Mutating a nanobody against a SnoaL-like domain protein

The target, a SnoaL-like domain-containing protein from Actinomycetes: MPSDDDAEIRAVLLLAAFLADEGELTDYDRVYTRDATWSAGGTTQTGLEAIIAASQGRRDSGLTGAGSHNRHVTMPVSVTIDHDQAEAVSYFMFVTSTNATPQIKMFSTYRDKLRRTENGWRITERVNRPG

The starting nanobody: QVQLQESGGGLVQPGGSLRLSCTASESISDAFQLGWYRQISGKERELVARIVDEGPKIDYSDSVKGRFTITRDNTKNTVYLQMNSLKRGDTAVYYCNAIKTVGGNFEIIWGQGTQVTVSS

A model of the two together, with the target as the first chain:
Amino acid sequence: MPSDDDAEIRAVLLLAAFLADEGELTDYDRVYTRDATWSAGGTTQTGLEAIIAASQGRRDSGLTGAGSHNRHVTMPVSVTIDHDQAEAVSYFMFVTSTNATPQIKMFSTYRDKLRRTENGWRITERVNRPG
Amino acid sequence: QVQLQESGGGLVQPGGSLRLSCTASESISDAFQLGWYRQISGKERELVARIVDEGPKIDYSDSVKGRFTITRDNTKNTVYLQMNSLKRGDTAVYYCNAIKTVGGNFEIIWGQGTQVTVSS
């Protein structure tokens, strides 16, 4: 039987995808720690403010946002918990033109580290790799 | 690193036409978004037109629909904005945009902008 922590962690991973696609970016503190990192393609965004700014850039370009018709279809596939630390693996597809003929433009894997905080579980490190 | 260079801006009278060009330093055939945005003085940057998923999906803002046409020429790595029936409210800096995927991430590229002024 999955623990309450397992269910909470999986909900955090799914909420992160929803926030990126169409949620309020200021709500990222519900899914990331303030010192979190996000890495892809050899670059790293360090700290919650940098992660928010990168997502705002994607909103400004129309890549994400409620009117974009693009979505991260995210599936958490494993969660491993050790006390107040956790690791997770998720697959995702970035799908465009969801209001027409949908197109899969990216398949990637998130490898996440999480920590239990006073306000619940939060992502401390996210690495995004294609495939 | 892909660079975008806009050209074709200038001064035009109301009711006139202008064609903007945006040339990329590398191939844009695999870009899943190519577009034009504009910034009217005192306002935030807004969508004008974009090609999604290499076409056939093309989005236009309501304020330009029927007057502006976005097209692309992959052999010249160029995207165009044909602007007809120009109005004073179209005065803005126009920015070219491309979005590509690189290494599991999104590369969002903006041009430097070109001024369009609609005035008599």

The site spans a helical stretch of the target around R58 and S61, loops bearing G62, L63 and S97, and strands bearing F94, T96, K105 and M106. Residues are numbered sequentially along each chain, not by an antibody convention. All structures and binding effects here come from prediction, not from experiment. Each trial mutates the parent, the best binder so far.

Trial 1. Our model estimates that N97→M, in CDR3, diminishes binding. The asparagine only grazes target S61, whereas methionine packs against it, and binder W110 loses its own contact with that serine. The longer side chain may simply crowd out a useful neighbor. N97 stays.

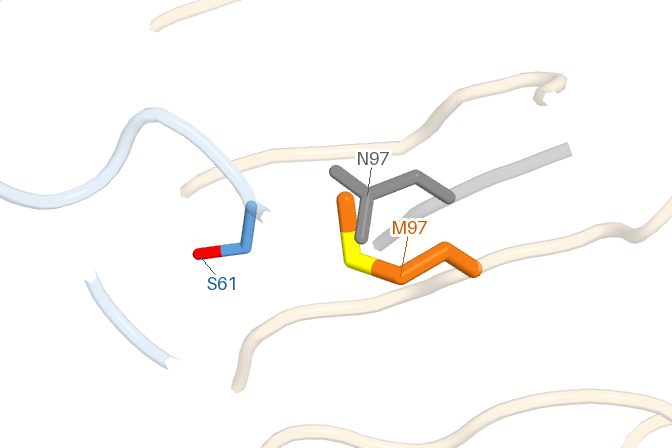
N97→M beside target S61, with the old side chain in gray, the new one in orange and target residues in blue. The close-ups each come from a single predicted structure, whose polar contacts are dashed; some don't hold up in repeat predictions, and the text doesn't count them.

Trial 2. K57→R, in CDR2, is predicted to strengthen binding. Lysine merely brushes target H69, S97 and N99, but arginine hydrogen-bonds to target N70, S97 and the backbone of S68. Binder E54 also gains a salt bridge to target K105. The charge is unchanged, so the benefit probably comes from the broad guanidinium group, which can donate hydrogen bonds in several directions. This variant becomes the parent.

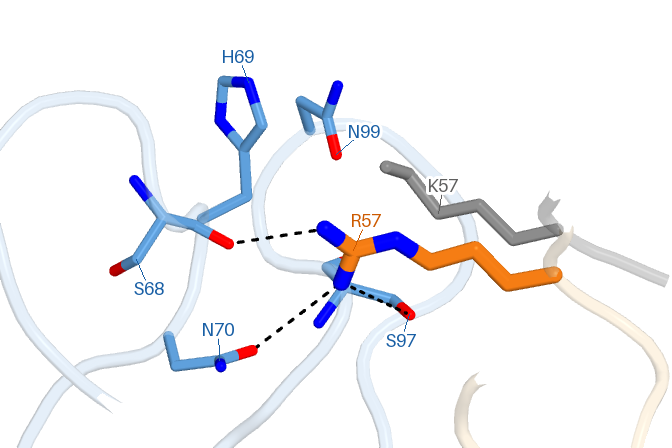
K57→R with target S68, H69, N70, S97 and N99.

Trial 3. The variant with E54→G and R57→Q, both in CDR2, is expected to associate less readily than the parent. Glycine cannot form the salt bridge to target K105, and the shorter glutamine gives up arginine's hydrogen bonds for a faint contact with target A100. Either loss could matter, and both mutations are discarded.

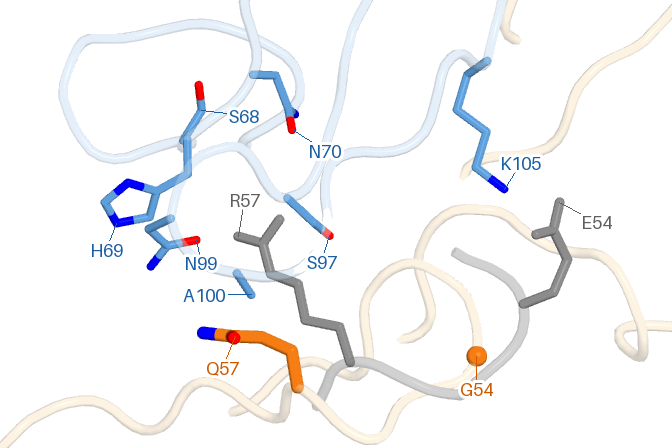
R57→Q and E54→G with target S68, N70, S97, A100 and K105.

Trial 4. R50→F in CDR2, combined with F106→H in CDR3, is predicted to be strongly unfavorable. Position 50 loses its hydrogen bond to the backbone of target G62. Histidine still meets target L63, F94 and M106, but brings a polar ring to a hydrophobic patch. Binder Q33 changes hydrogen-bond partners, and the E54 salt bridge disappears. Poor burial of histidine is a plausible cause, though the two mutations cannot be separated here. Neither is kept.

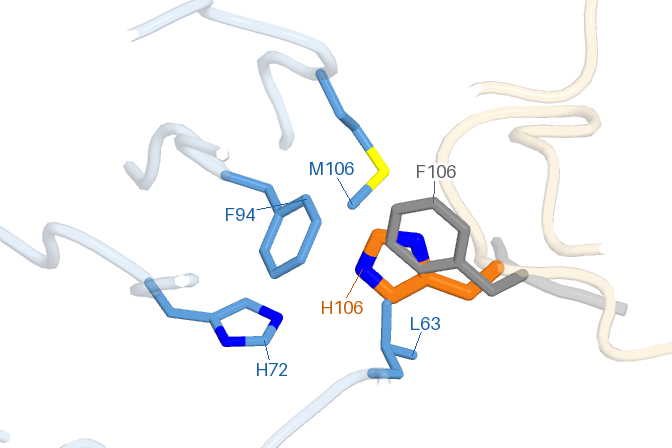
F106→H with target L63, H72, F94 and M106.

Trial 5. The binder bearing D53→L in CDR2 and G103→S in CDR3 is modelled to engage the target far less tightly than the parent. Aspartate hydrogen-bonds to target T96 and S97 and pairs with the charge of target K105. Leucine, similar in size but nonpolar, holds no lasting contact, and binder R57 also loses its bond to target S68. Position 103 stays marginal with either residue, so the lost aspartate is the likelier cause. The parent is retained.

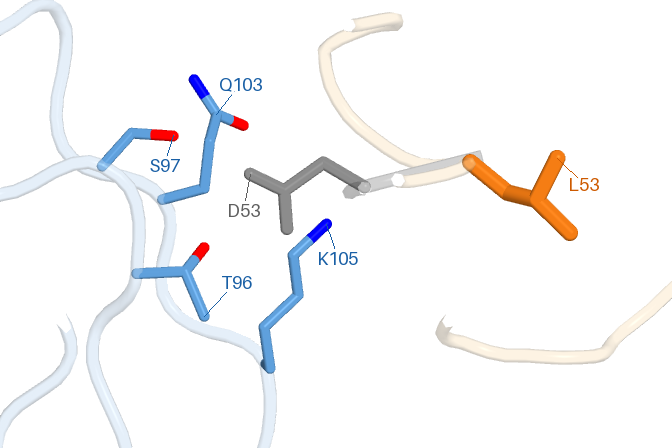
D53→L with target T96, S97, Q103 and K105.

Trial 6. Our model estimates that R50→L with N105→D, in CDR3, leaves binding about the same. Aspartate keeps asparagine's contact with target A40, reaches target W38 and forms a salt bridge with target R58. Leucine drops the bond to the target G62 backbone, which binder Y37 picks up, and the E54 salt bridge is lost. Gains and losses may cancel, or may all be minor. The pair is not adopted.

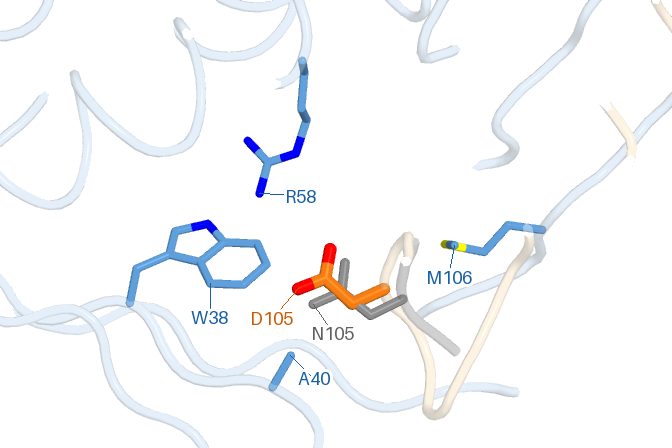
N105→D with target W38, A40, R58 and M106.

Trial 7. F32→L in CDR1, together with F106→M, weakens predicted binding. Phenylalanine 32 lies against target L63, T96 and K105, of which the smaller leucine reaches only K105. Methionine preserves the partners of position 106, but replaces a rigid ring with a flexible chain. Binder D53 also loses its bond to target S97. Aromatic bulk seems useful at one or both positions, and both phenylalanines remain.

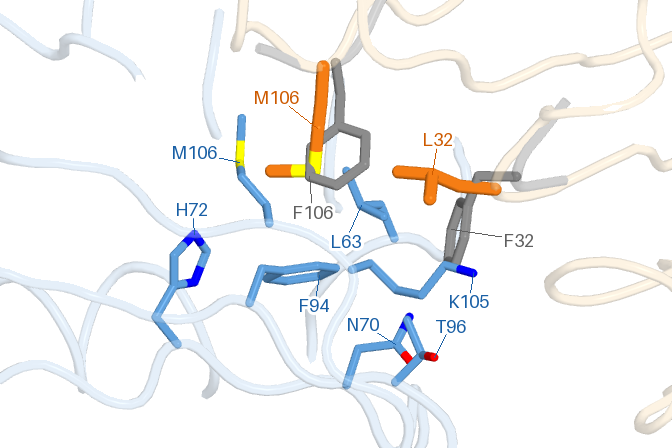
F106→M and F32→L with target L63, F94, T96, K105 and M106.

Trial 8. The I108→V variant, altered in CDR3, is expected to associate less readily than the parent. Valine still rests on target R58 and S61, but with one carbon fewer. Binder I99 gains contact with S61, while E54 loses its salt bridge and R57 its bond to target S68. A looser fit against the helix may shift the binder slightly. I108 is retained.

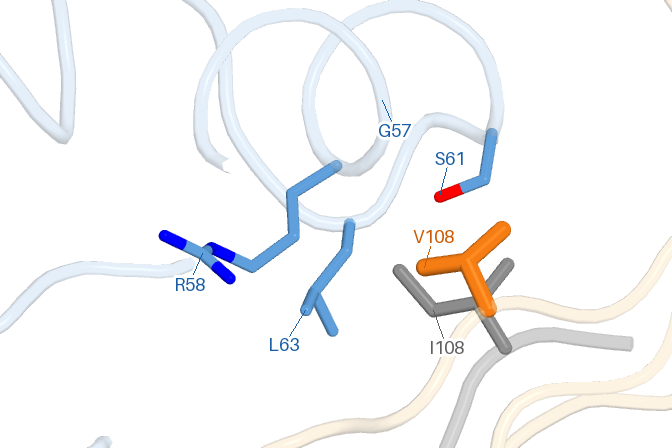
I108→V with target G57, R58, S61 and L63.

Trial 9. N105→W is predicted to be roughly neutral. The large indole keeps the contact with target A40 and extends to target W38. This position evidently has room, but covering more surface here brings no clear reward, and the parent is unchanged.

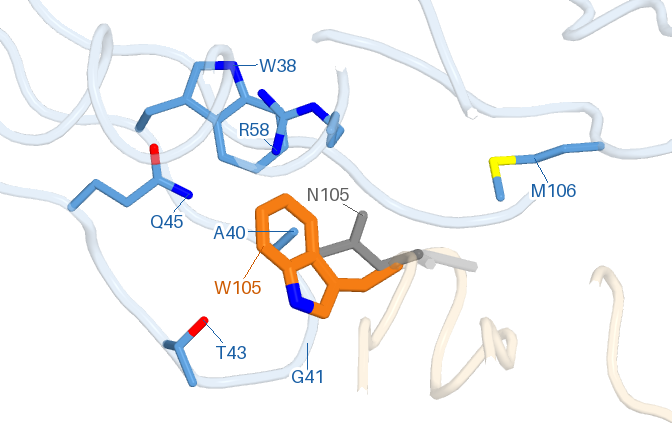
N105→W with nearby target residues, including W38, A40 and R58.

Trial 10. The binder bearing R50→L alone is modelled to engage the target about as tightly as the parent. The hydrogen bond to the target G62 backbone goes, while binder R57 and T101 settle against target H69 and M106, respectively. That bond therefore seems dispensable, which suggests that trial 4 suffers from the histidine or from the bulk of phenylalanine 50. R50 stays.

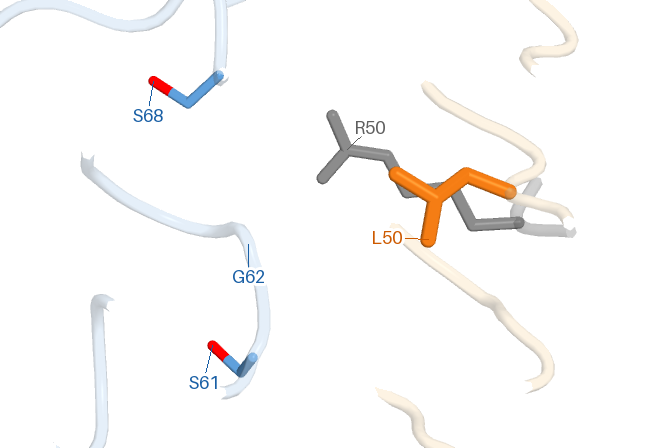
R50→L with target S61, G62 and S68.

Trial 11. Our model estimates that G103→D makes little difference to binding. Glycine barely reaches target P130, and aspartate only skims it and target G41. Binder R50 gains a bond to the target S68 backbone without evident benefit. Tolerance of a charged side chain here further implicates D53→L in trial 5. The mutation is not kept.

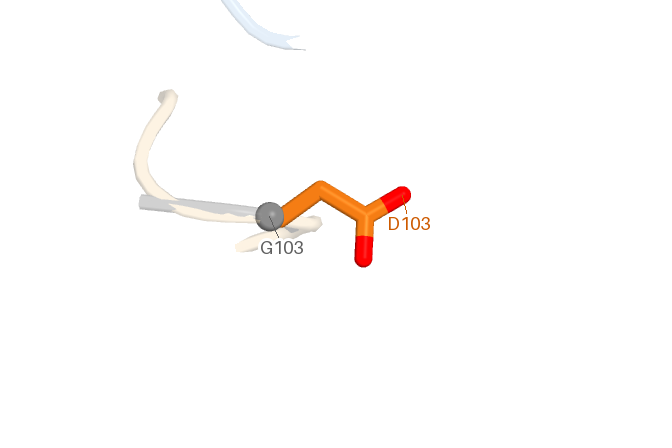
G103→D, with no target residue near enough to be drawn.

Trial 12. E54→Q with I108→M greatly weakens predicted binding. Glutamine keeps glutamate's shape but lacks its charge, and the salt bridge to target K105 disappears. Methionine touches target R58 and S61 as isoleucine does, though its unbranched chain may fit less snugly. The same bridge is lost at no net cost in trial 6, so its loss alone may not explain so large a drop. Both mutations are discarded.

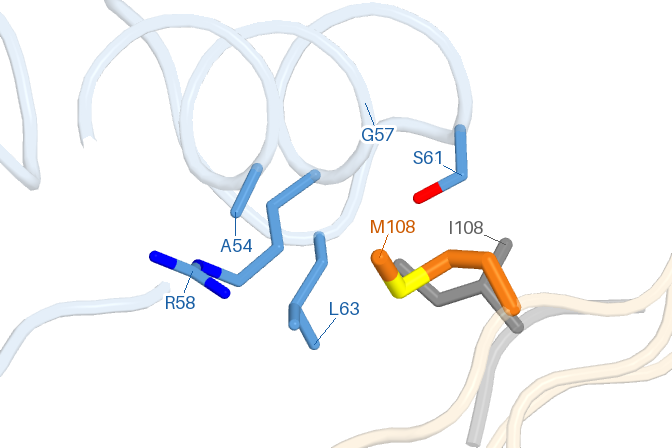
I108→M with target A54, G57, R58, S61 and L63.

Trial 13. The N97→E variant is expected to associate far less readily than the parent. Like methionine, glutamate packs against target S61, where asparagine only grazes it. The contacts do not explain the penalty, although enclosing a charge without a partner could be costly. N97 is retained.

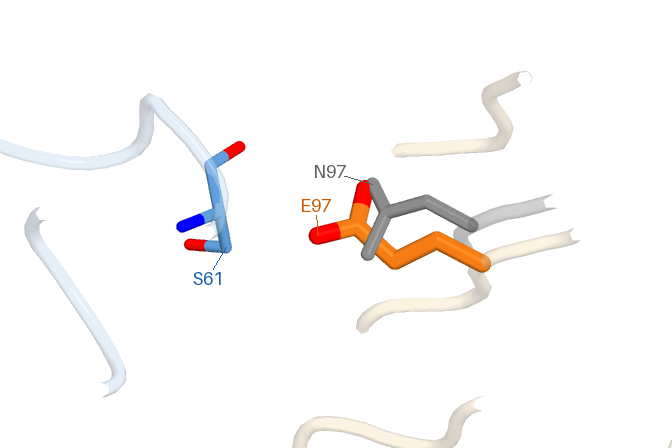
N97→E beside target S61.

Trial 14. G104→D with N105→D, both in CDR3, is predicted to be favorable. Glycine 104 lies only loosely near target M106, S108, N128 and P130. Aspartate hydrogen-bonds through its backbone to target N128 and packs against target R129 and P130, while D105 only brushes target A40 and M106. Binder R50 bonds to the target S68 backbone, and the E54 salt bridge is lost. The closer fit at 104 is the likelier source of the gain, but G104→D is never tested alone. Both mutations enter the parent.

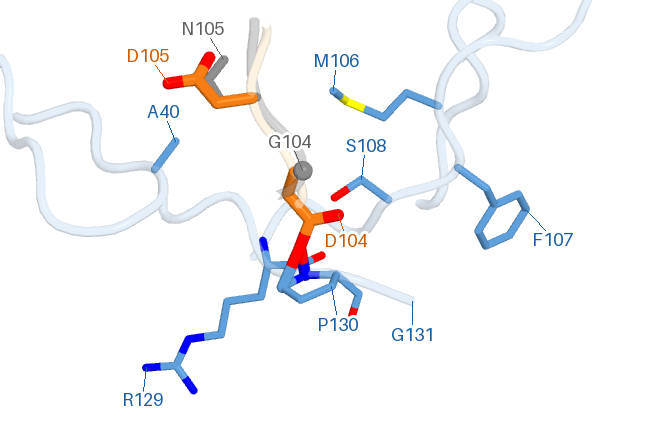
G104→D and N105→D with target A40, M106, S108, R129 and P130.

Trial 15. The binder bearing N97→S is modelled to engage the target far less tightly than the parent. Serine loses even the light contact with target S61, and binder R57 loses its bond to target N70. Since longer and shorter replacements all fare worse, asparagine may help shape the base of CDR3, a role that target contacts would not reveal. It stays.

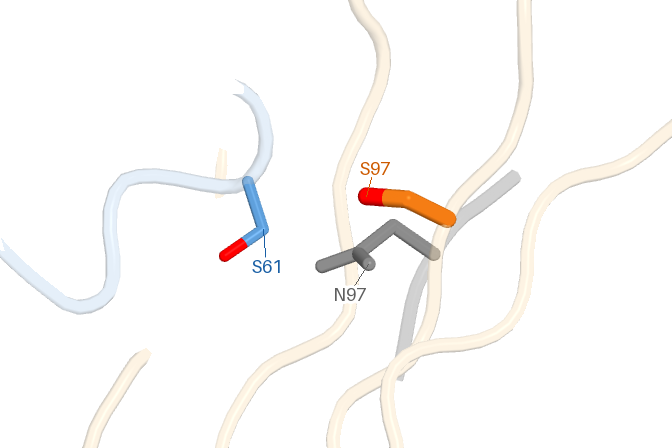
N97→S beside target S61.

Trial 16. Our model estimates that P56→I, in CDR2, boosts binding. Proline makes no lasting contact, whereas isoleucine packs against target T101 and Q103, and binder I99 gains contact with target S61. The branched side chain probably covers the nonpolar parts of these polar residues, and removing proline may also let the loop adjust. This variant becomes the parent.

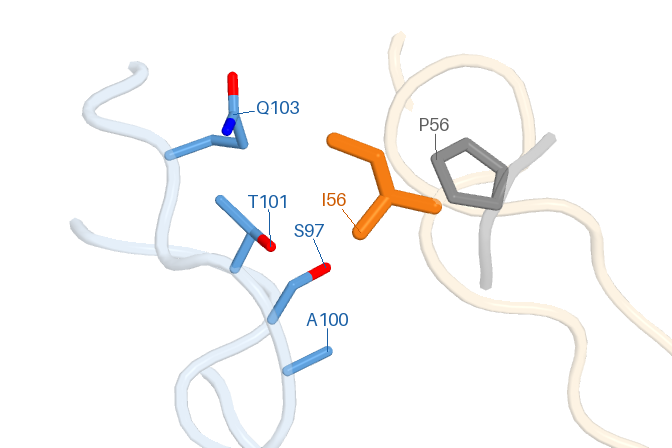
P56→I with target S97, A100, T101 and Q103.

The best design carries P56→I, K57→R, G104→D and N105→D. Its predicted binding is far better than that of the starting nanobody, and its interface is modelled with confidence.

The final sequence: QVQLQESGGGLVQPGGSLRLSCTASESISDAFQLGWYRQISGKERELVARIVDEGIRIDYSDSVKGRFTITRDNTKNTVYLQMNSLKRGDTAVYYCNAIKTVGDDFEIIWGQGTQVTVSS

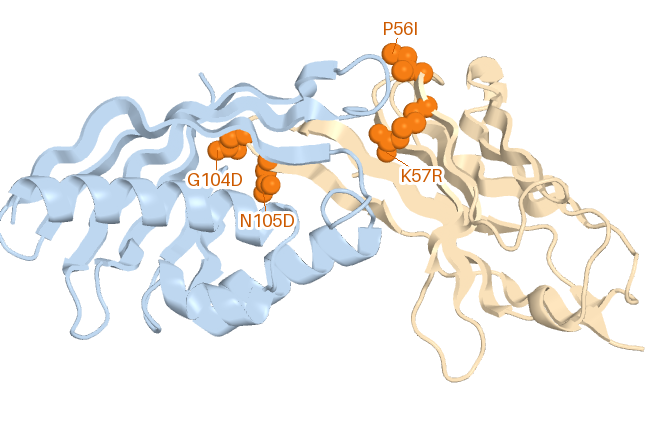
The final complex, with the target in pale blue, the binder in pale orange and the side chains that differ from the start as orange spheres.

For this target, the predictions favor a hydrophobic center with well-placed polar groups around it. Binder F32 and F106 supply aromatic rings around target L63, and isoleucine suits both position 108, against the target helix, and position 56, against target T101 and Q103. In CDR2, the predictions favor arginine at 57 for hydrogen bonds to target S68, N70 and S97, and aspartate at 53 beside target T96, S97 and K105. Aspartates at 104 and 105 are favored as a pair, with D104 lying along target N128 to P130. Binder Q33 and Y37 bond to the target S61 backbone, but their importance is untested.

Positions 50, 103 and 105 tolerate some substitutions, and the E54 salt bridge does not appear essential. The predictions argue against replacing N97, despite its slight contact, or shortening I108. On the evidence of paired mutations only, they also argue against removing the charge at 53 or giving up the phenylalanines at 32 and 106.